# Fitting a nanobody to the strands of ApaG

A protein surface built largely from strands poses a mixed chemical problem. Charged side chains lie beside greasy ones, and exposed backbone groups need hydrogen-bond partners, so a binder must compensate for the water it displaces. Our target, protein ApaG from *Bdellovibrio bacteriovorus*, presents such a surface to a 120-residue nanobody.

The structures and binding changes here are computed rather than measured, reflecting a model's assessment of each variant's interface.

Target sequence: MQKTSIPDFQITAKVVYVPSESRPDEGYHFFAYKITITNTGSTPAQLMSRHWVITDALGKKEEVRGPGVVGLQPKIQPGQTFEYDSACPLTTSTGSMVGRYFFVGESGESFSVEVPEFYLIAPLALH

Starting nanobody: EVQLVESGGGVVQPGRSLRLSCAASGFMSLHDAFHWVRQAPGKGLEWIGNIGLLSFTMYNPSLKSLVTISRDDSTNTLYLQMNSLRAEDTAIYYCARRTLLETEPQSYYWGKGTLVTVSS

Here is the predicted structure of the unmutated complex.
């Protein structure tokens, strides 16, 4: 019998390439993204830290670890959504991000939720 | 020295609207997000929302229907429109900026605040 379930979270990312902040001829491609984090479970949890792996088109990886998101450690109630935006420049016109959020549940237990890989793709390469 | 200056605070009656301004000195970069945060007497800081790249806005869900954040890049000014003000909206209102760049430290740079008092 399950005593306490891991809080269920839905995480999505919406990506936009920003031409006005990009310098493609200098190898600078600027991507903005909005992360949406929804607690679809039955108990609250506090987001404590994040881990990102950023991969460019050449396979070069960069890792980011830090407390919270955007300087916040939100406690996300059941049914509540927390959104934030951030940005990632790449030296290639395409790449990807995959990540993980680390939470503390109401009982003090630690757990993590994967952010599914999402892609950073400059649209000009297709037209 | 502070590079963000809020204005537009004062005494306002319940049910009315108020627009706060935040003048940003220097260049208002698309690499930055700008936040409005408030602190009611004896309370902690409450995040209102932010405006970032391409004027994407995000709001505290409890305030979402009552506030609007906008920016005017030609004057380097951020705005907070507040509607249907209530006594519990009495607070010092701050604007703050941080980098949107995921790979940079996430430090906030704060204004000095402007006081809003909602009272009849």
């Amino acid at each position: 019998m399950q005593k306490t379930s891991i809080p269920d979270f839905q995480i999505t990312a919406k990506v936009v390439y920003v031409p006005s902040e990009s310098r493609p001829d200098e190898g600078y491609h600027f991507f903005a993204y909005k992360i949406t984090i929804t607690n679809t479970g039955s108990t609250p949890a506090q987001l404590m830290s994040r881990h990102w792996v950023i991969t460019d088109a050449l396979g070069k990886k960069e890792e980011v670890r830090g407390p919270g998101v955007v300087g916040l450690q939100p406690k996300i109630q059941p049914g509540q959504t927390f959104e934030y935006d951030s940005a990632c420049p790449l030296t290639t016109s395409t790449g990807s991000m995959v990540g993980r959020y680390f939470f503390v549940g109401e009982s003090g237990e630690s757990f993590s939720v994967e952010v599914p890989e999402f892609y950073l793709i400059a649209p000009l390469a297709l037209h | 020295e502070v590079q963000l200056v809020e204005s537009g605070g004062g005494v306002v009656q319940p049910g009315r609207s108020l627009r706060l301004s935040c003048a940003a000195s220097g260049f208002m970069s698309l690499h930055d997000a700008f936040h409005w945060v408030r602190q009611a007497p004896g309370k902690g800081l409450e995040w209102i929302g932010n405006i970032g790249l391409l004027s994407f806005t995000m709001y505290n869900p409890s305030l979402k229907s009552l506030v609007t954040i906008s920016r005017d890049d030609s004057t380097n000014t951020l705005y907070l429109q507040m509607n249907s003000l209530r006594a519990e909206d009495t607070a010092i209102y701050y604007c703050a900026r941080r980098t949107l760049l995921e790979t940079e430290p996430q430090s906030y740079y704060w204004g000095k605040g402007t006081l809003v008092t909602v009272s009849s």

Numbering runs sequentially along each chain, with no antibody scheme. CDR1, CDR2 and CDR3 are the nanobody's binding loops. Each variant is made from, and compared with, the current lead: the best design so far.

## E102F

Were the binder to carry E102F in CDR3, how would it fare? Likely far worse than the starting design.

Binder Glu102 forms a salt bridge with target Arg50 and hydrogen bonds with target Tyr33, Trp52 and Ser86. A bulky, uncharged ring cannot reproduce that chemistry, but the variant cannot be placed with confidence, so the cause remains uncertain.

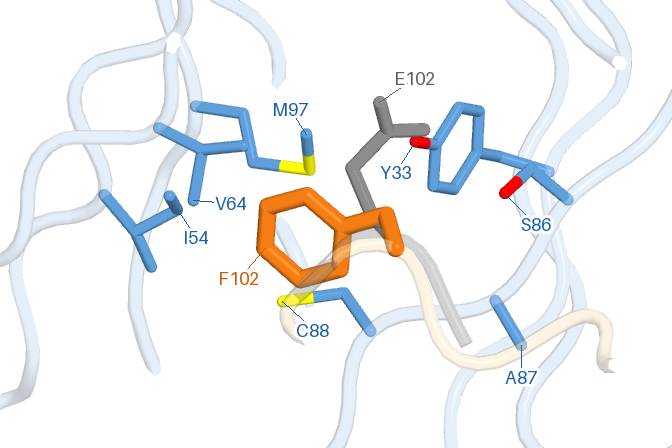
E102F is shown with the old side chain gray, the new one orange, and target residues including Tyr33, Ile54 and Ser86 blue. Dashes in these pictures mark polar contacts in a single prediction; the discussion ignores those that don't recur across predictions.

## R98K

Should you prioritize R98K, also in CDR3? No, predicted binding falls.

Binder Arg98 rests against target Val70 and forms a salt bridge with target Asp85. Lysine keeps the charge but lacks arginine's flat guanidinium group. Shape may therefore matter, although no reliable model of this complex emerges.

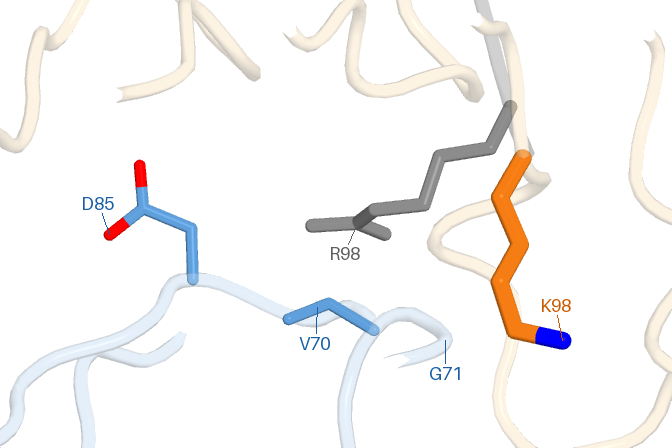
R98K appears with target Val70, Gly71 and Asp85.

## T57Y

Does T57Y in CDR2 gain or lose affinity? Neither, by the prediction.

Neither threonine nor the larger tyrosine makes steady contact with the target here. Small shifts elsewhere, such as binder His31 moving its hydrogen bond from target Glu21 to Tyr28, bring no evident benefit.

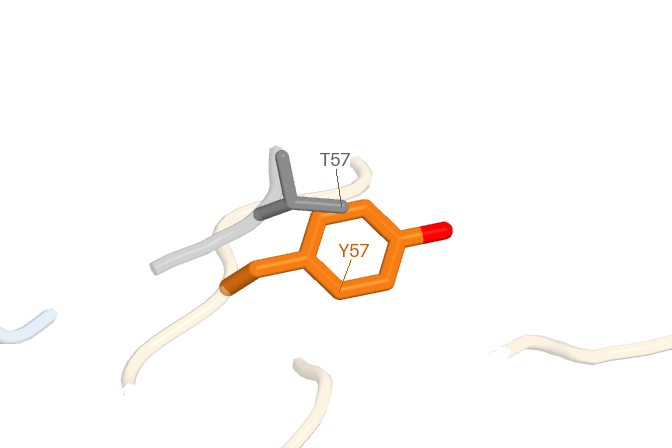
T57Y is shown with no target residue close enough to draw.

## R98F

How would a binder carrying R98F compare with the current lead? Likely on par, so arginine stays.

The ring gives up the salt bridge to target Asp85 but lies against the target loop at Val70 and Gly71. Alongside the lysine result, this suggests that a flat group matters more here than a positive charge.

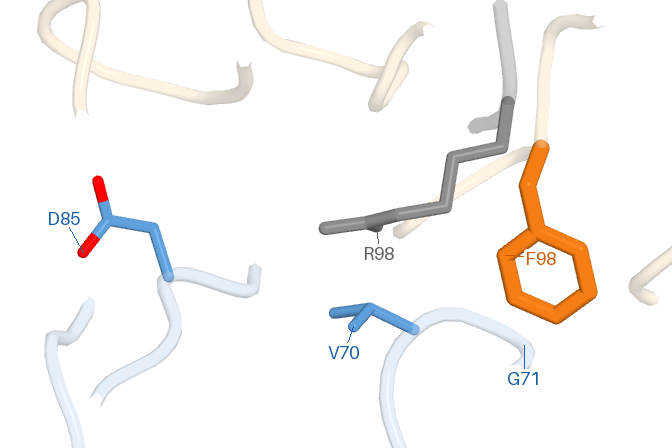
R98F is drawn beside target Val70, Gly71 and Asp85.

## M58N

Is M58N in CDR2 worth prioritizing? Yes, predicted binding rises greatly, and this variant becomes the current lead.

Binder Met58 lies along target Glu83, Tyr84 and Asp85. Asparagine still touches the first two and adds hydrogen bonds to target Lys34 and Asp85. An amide both accepts and donates hydrogen bonds, which probably suits these opposite charges better than a greasy chain does.

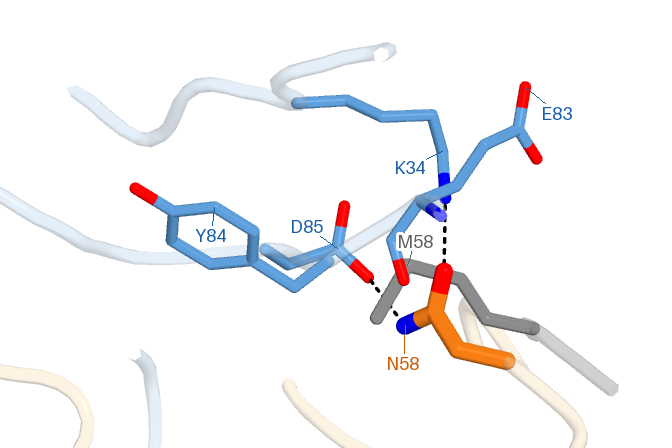
M58N appears among target Lys34, Glu83, Tyr84 and Asp85.

## P105D

Does P105D in CDR3 gain or lose affinity? It gains slightly in the prediction and is carried forward.

Neither residue steadily touches the target. Elsewhere, binder Tyr108 settles against target Val70, while binder Glu102 loses contact with target Tyr33. Removing proline may relax the loop, but the contacts do not clearly explain the gain.

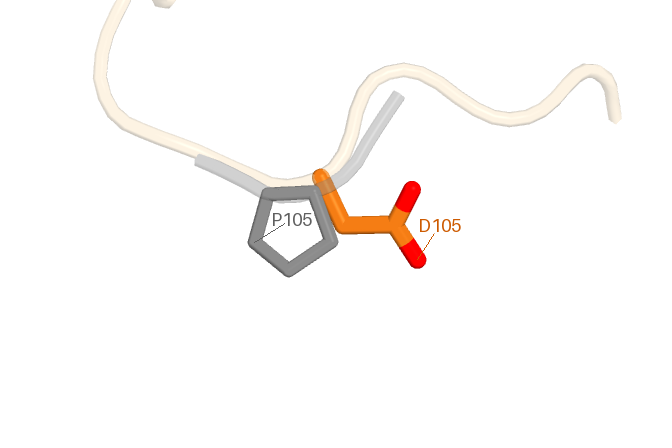
P105D is shown without any nearby target residue.

## N50H

Were the binder to carry N50H in CDR2, how would it fare? Likely worse than the current lead.

Binder Asn50 has no steady target contact, and histidine only grazes target Val70 and Leu72. Meanwhile, binder Trp47 loses its contact with target Phe82. The larger ring may disturb its neighbours while adding little itself.

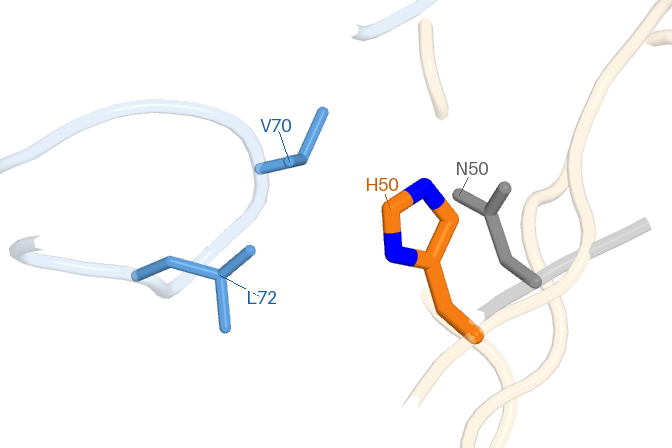
N50H appears with target Val70 and Leu72.

## E102I

Should you prioritize E102I? No, binding is expected to fall.

Isoleucine keeps the backbone pairing with target Ala87 and meets target Trp52, Val64 and Cys88. These greasy contacts apparently fail to repay the loss of glutamate's salt bridge to target Arg50 and hydrogen bond to target Ser86.

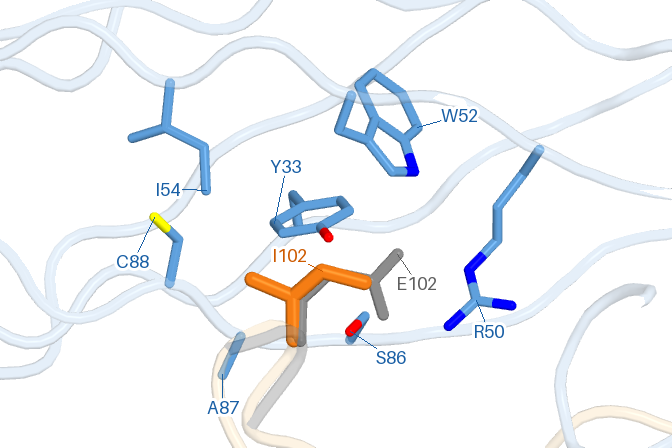
E102I is drawn with target residues including Arg50, Trp52, Ser86 and Cys88.

## Y108S

Does Y108S in CDR3 gain or lose affinity? It is predicted to lose affinity.

Binder Tyr108 covers target Val70 and Gly71 and hydrogen-bonds to that valine's backbone. Serine also has a hydroxyl but makes no steady contact, presumably because it is too short to reach this loop.

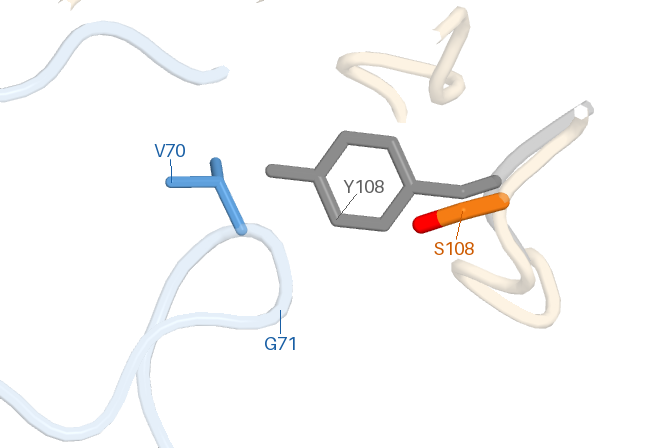
Y108S appears beside target Val70 and Gly71.

## L100M

How would the binder fare with L100M in CDR3? Likely on par with the current lead, which keeps leucine.

Both side chains lie against target Asp85 and Ser86, while the binder backbone hydrogen-bonds to target Ser86 and Ala87. Flexible and similar in size, methionine seems to do the same job.

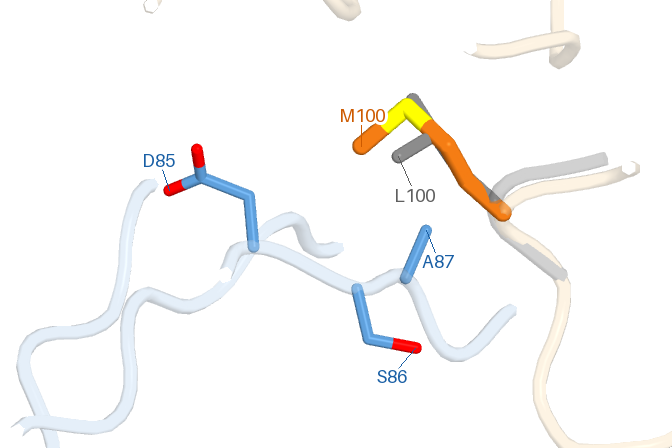
L100M is shown with target Asp85, Ser86 and Ala87.

## R98L

Does R98L deserve priority? No, computed binding falls.

In the current lead, binder Arg98 no longer pairs with target Asp85 and sits near the like charge of target Arg50. Leucine removes that potential repulsion and still touches target Val70, so these contacts do not explain the loss. A preference for flat groups would fit all three substitutions.

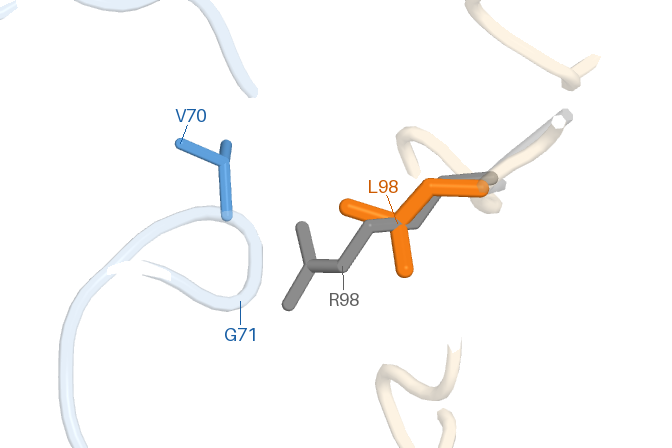
R98L appears with target Val70 and Gly71.

## E102L

Does E102L gain or lose affinity? Neither is predicted, and glutamate stays.

Leucine gives up the polar links to target Arg50 and Ser86, keeps the backbone pairing, and nestles among target Trp52, Ile54, Val64 and Cys88. Isoleucine lacks the Ile54 contact. A well-fitted hydrocarbon can apparently compensate for the lost polar bonds, whereas isoleucine may branch awkwardly and phenylalanine may be too large.

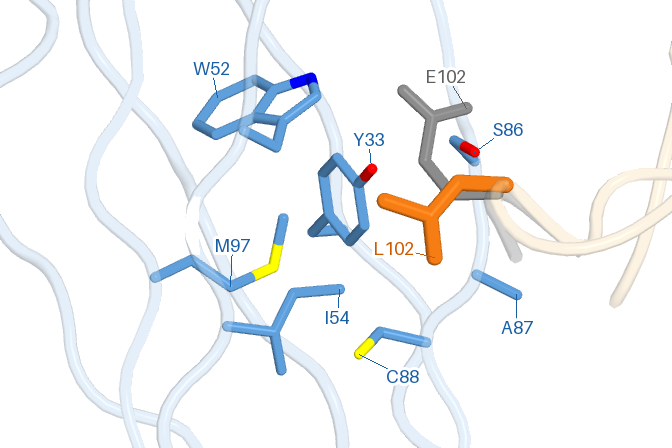
E102L is drawn among target residues including Trp52, Ile54 and Cys88.

## F56W

Were the binder to carry F56W in CDR2, how would it fare? Likely better, and it becomes the current lead.

Binder Phe56 touches only target Asp85. Tryptophan keeps that contact and extends across target Val16, Ala32, Tyr33 and Lys34, while the backbone of binder Thr57 gains a hydrogen bond to target Lys34. The broader ring probably helps by covering more of the strand surface.

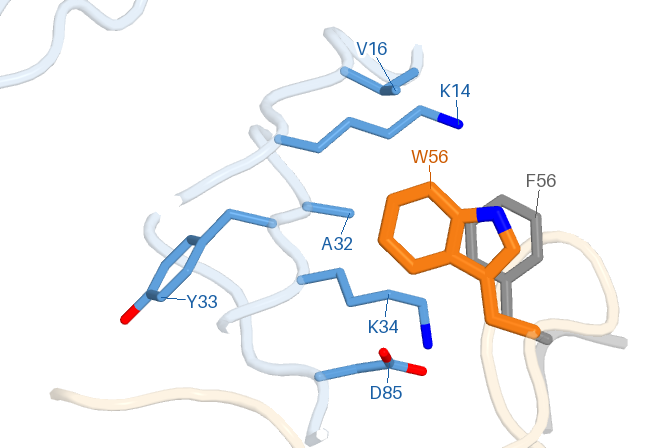
F56W appears with target Lys14, Val16, Ala32, Tyr33, Lys34 and Asp85.

## E104Y

Should you prioritize E104Y in CDR3? There is no particular reason to, since predicted binding is essentially unchanged.

Neither glutamate nor tyrosine holds a steady target contact. That may be why exchanging a charge for an aromatic ring matters so little.

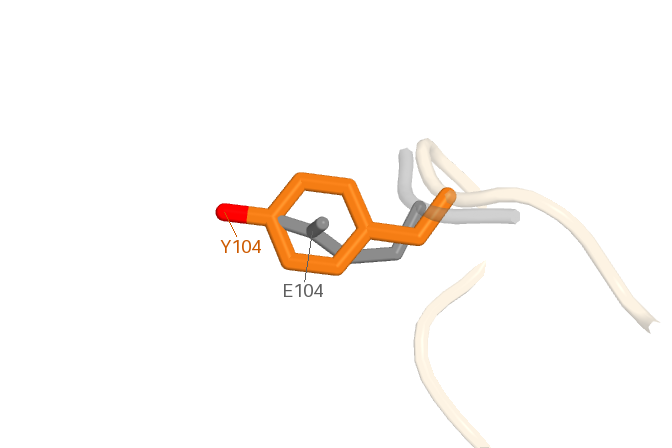
E104Y is shown with no target residue in drawing range.

## N58R

Does N58R gain or lose affinity? It loses heavily in the prediction.

Arginine forms salt bridges with target Glu83 and Asp85, but it replaces asparagine's hydrogen bond to target Lys34 with a close approach between positive charges. Binder Trp47 also loses target Leu72 and Phe82. Repulsion and bulk plausibly outweigh the new bridges, so consider every charge in a patch before pairing with one.

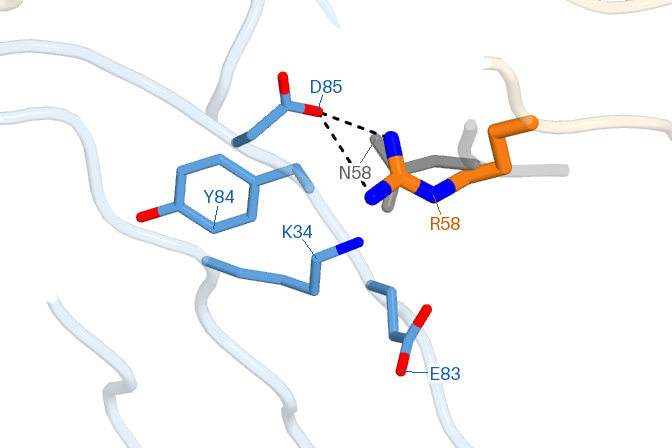
N58R is drawn among target Lys34, Glu83, Tyr84 and Asp85.

## L100M alongside Trp56

How would L100M fare now that the binder carries Trp56? Likely on par again, so it is not retained.

Methionine preserves leucine's contacts with target Asp85, Ser86 and Ala87. Binder Glu104 gains a salt bridge to target Arg50 as binder Gln106 loses its hydrogen bond there, possibly an even trade.

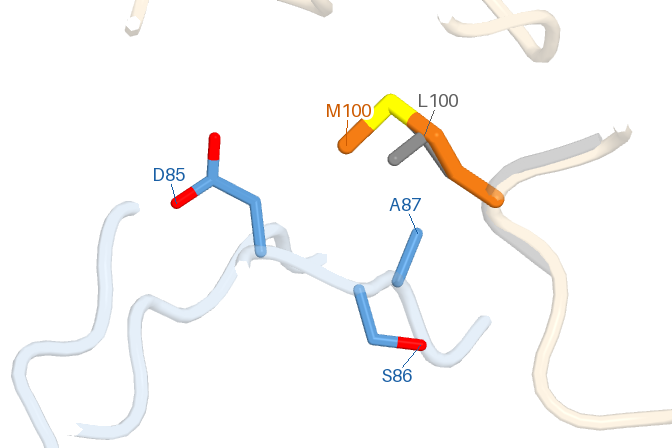
L100M appears beside target Asp85, Ser86 and Ala87.

## L100R

Is L100R worth prioritizing? No, modelled binding falls.

The backbone hydrogen bonds to target Ser86 and Ala87 survive, but leucine's contact with target Asp85 disappears. Arginine forms no salt bridge with that aspartate, so it seems to sacrifice fit without any electrostatic return.

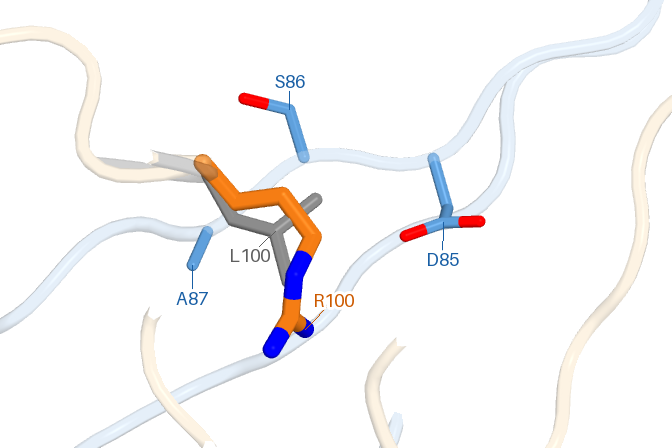
L100R is shown with target Asp85, Ser86 and Ala87.

## D105E

Does D105E gain or lose affinity? Neither is expected, and aspartate stays.

The edit lengthens the binder side chain by one carbon and preserves its charge. Neither version steadily contacts the target, which is consistent with the neutral result.

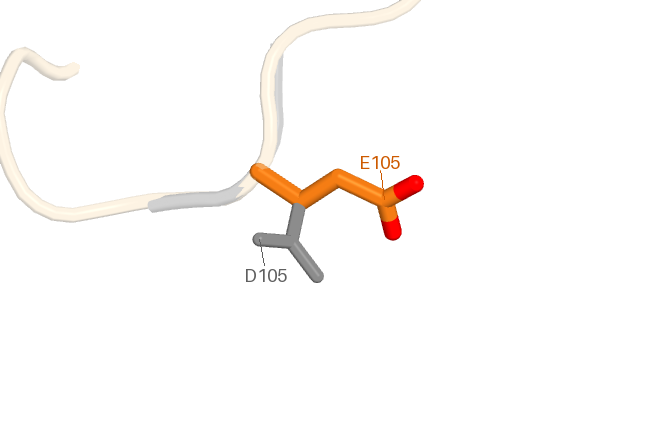
D105E is drawn with no target residue nearby.

## L100Y

Were the binder to carry L100Y, how would it fare? Likely worse than the current lead.

Tyrosine keeps the backbone hydrogen bonds but leans on target Phe30 and Ala87 in place of Asp85 and Ser86. Arginine also loses the Asp85 contact while methionine keeps it, suggesting that a close fit there matters.

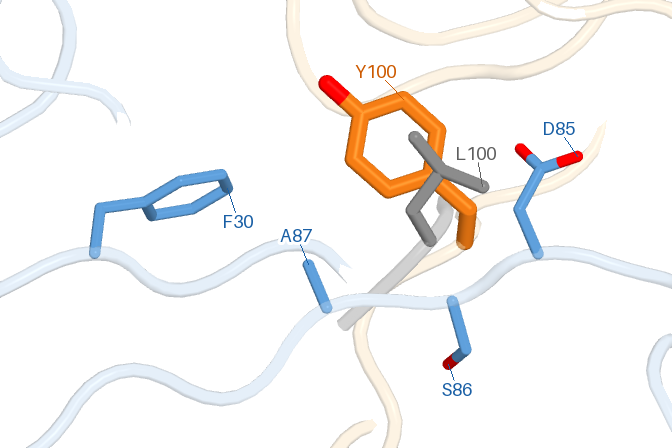
L100Y appears with target Phe30, Asp85, Ser86 and Ala87.

## The design carrying F56W/M58N/P105D

The best design overall carries F56W/M58N/P105D. Its interface is modelled with confidence, and it is predicted to bind far better than the start.

Final nanobody: EVQLVESGGGVVQPGRSLRLSCAASGFMSLHDAFHWVRQAPGKGLEWIGNIGLLSWTNYNPSLKSLVTISRDDSTNTLYLQMNSLRAEDTAIYYCARRTLLETEDQSYYWGKGTLVTVSS

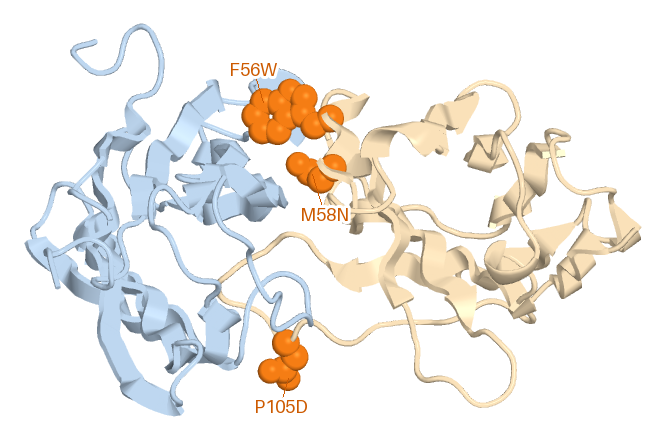
The whole final complex shows the target in pale blue and the binder in pale orange, with the F56W/M58N/P105D side chains as orange spheres.

## What ApaG wants from a binder

In CDR2, the predictions favor a small neutral amide at position 58, linking target Lys34 and Asp85, and a broad aromatic ring at 56 to cover the neighbouring strands.

In CDR3, they favor backbone pairing with target Ala87 through positions 100 and 102, supported by well-fitted side chains. Position 100 takes leucine or methionine. Position 102 takes either glutamate, for target Arg50 and Ser86, or leucine, for the greasy pocket around target Trp52 and Ile54. The target loop at Val70 is best served by arginine or phenylalanine at binder position 98 and tyrosine at 108. An acidic residue at 105 offers a slight, unexplained advantage over proline.

The predictions argue against a binder with arginine at 58, arginine or tyrosine at 100, phenylalanine or isoleucine at 102, lysine or leucine at 98, histidine at 50, or serine at 108. Across this site, they favor matching local shape and hydrogen bonding over simply placing a positive charge near the target's acids.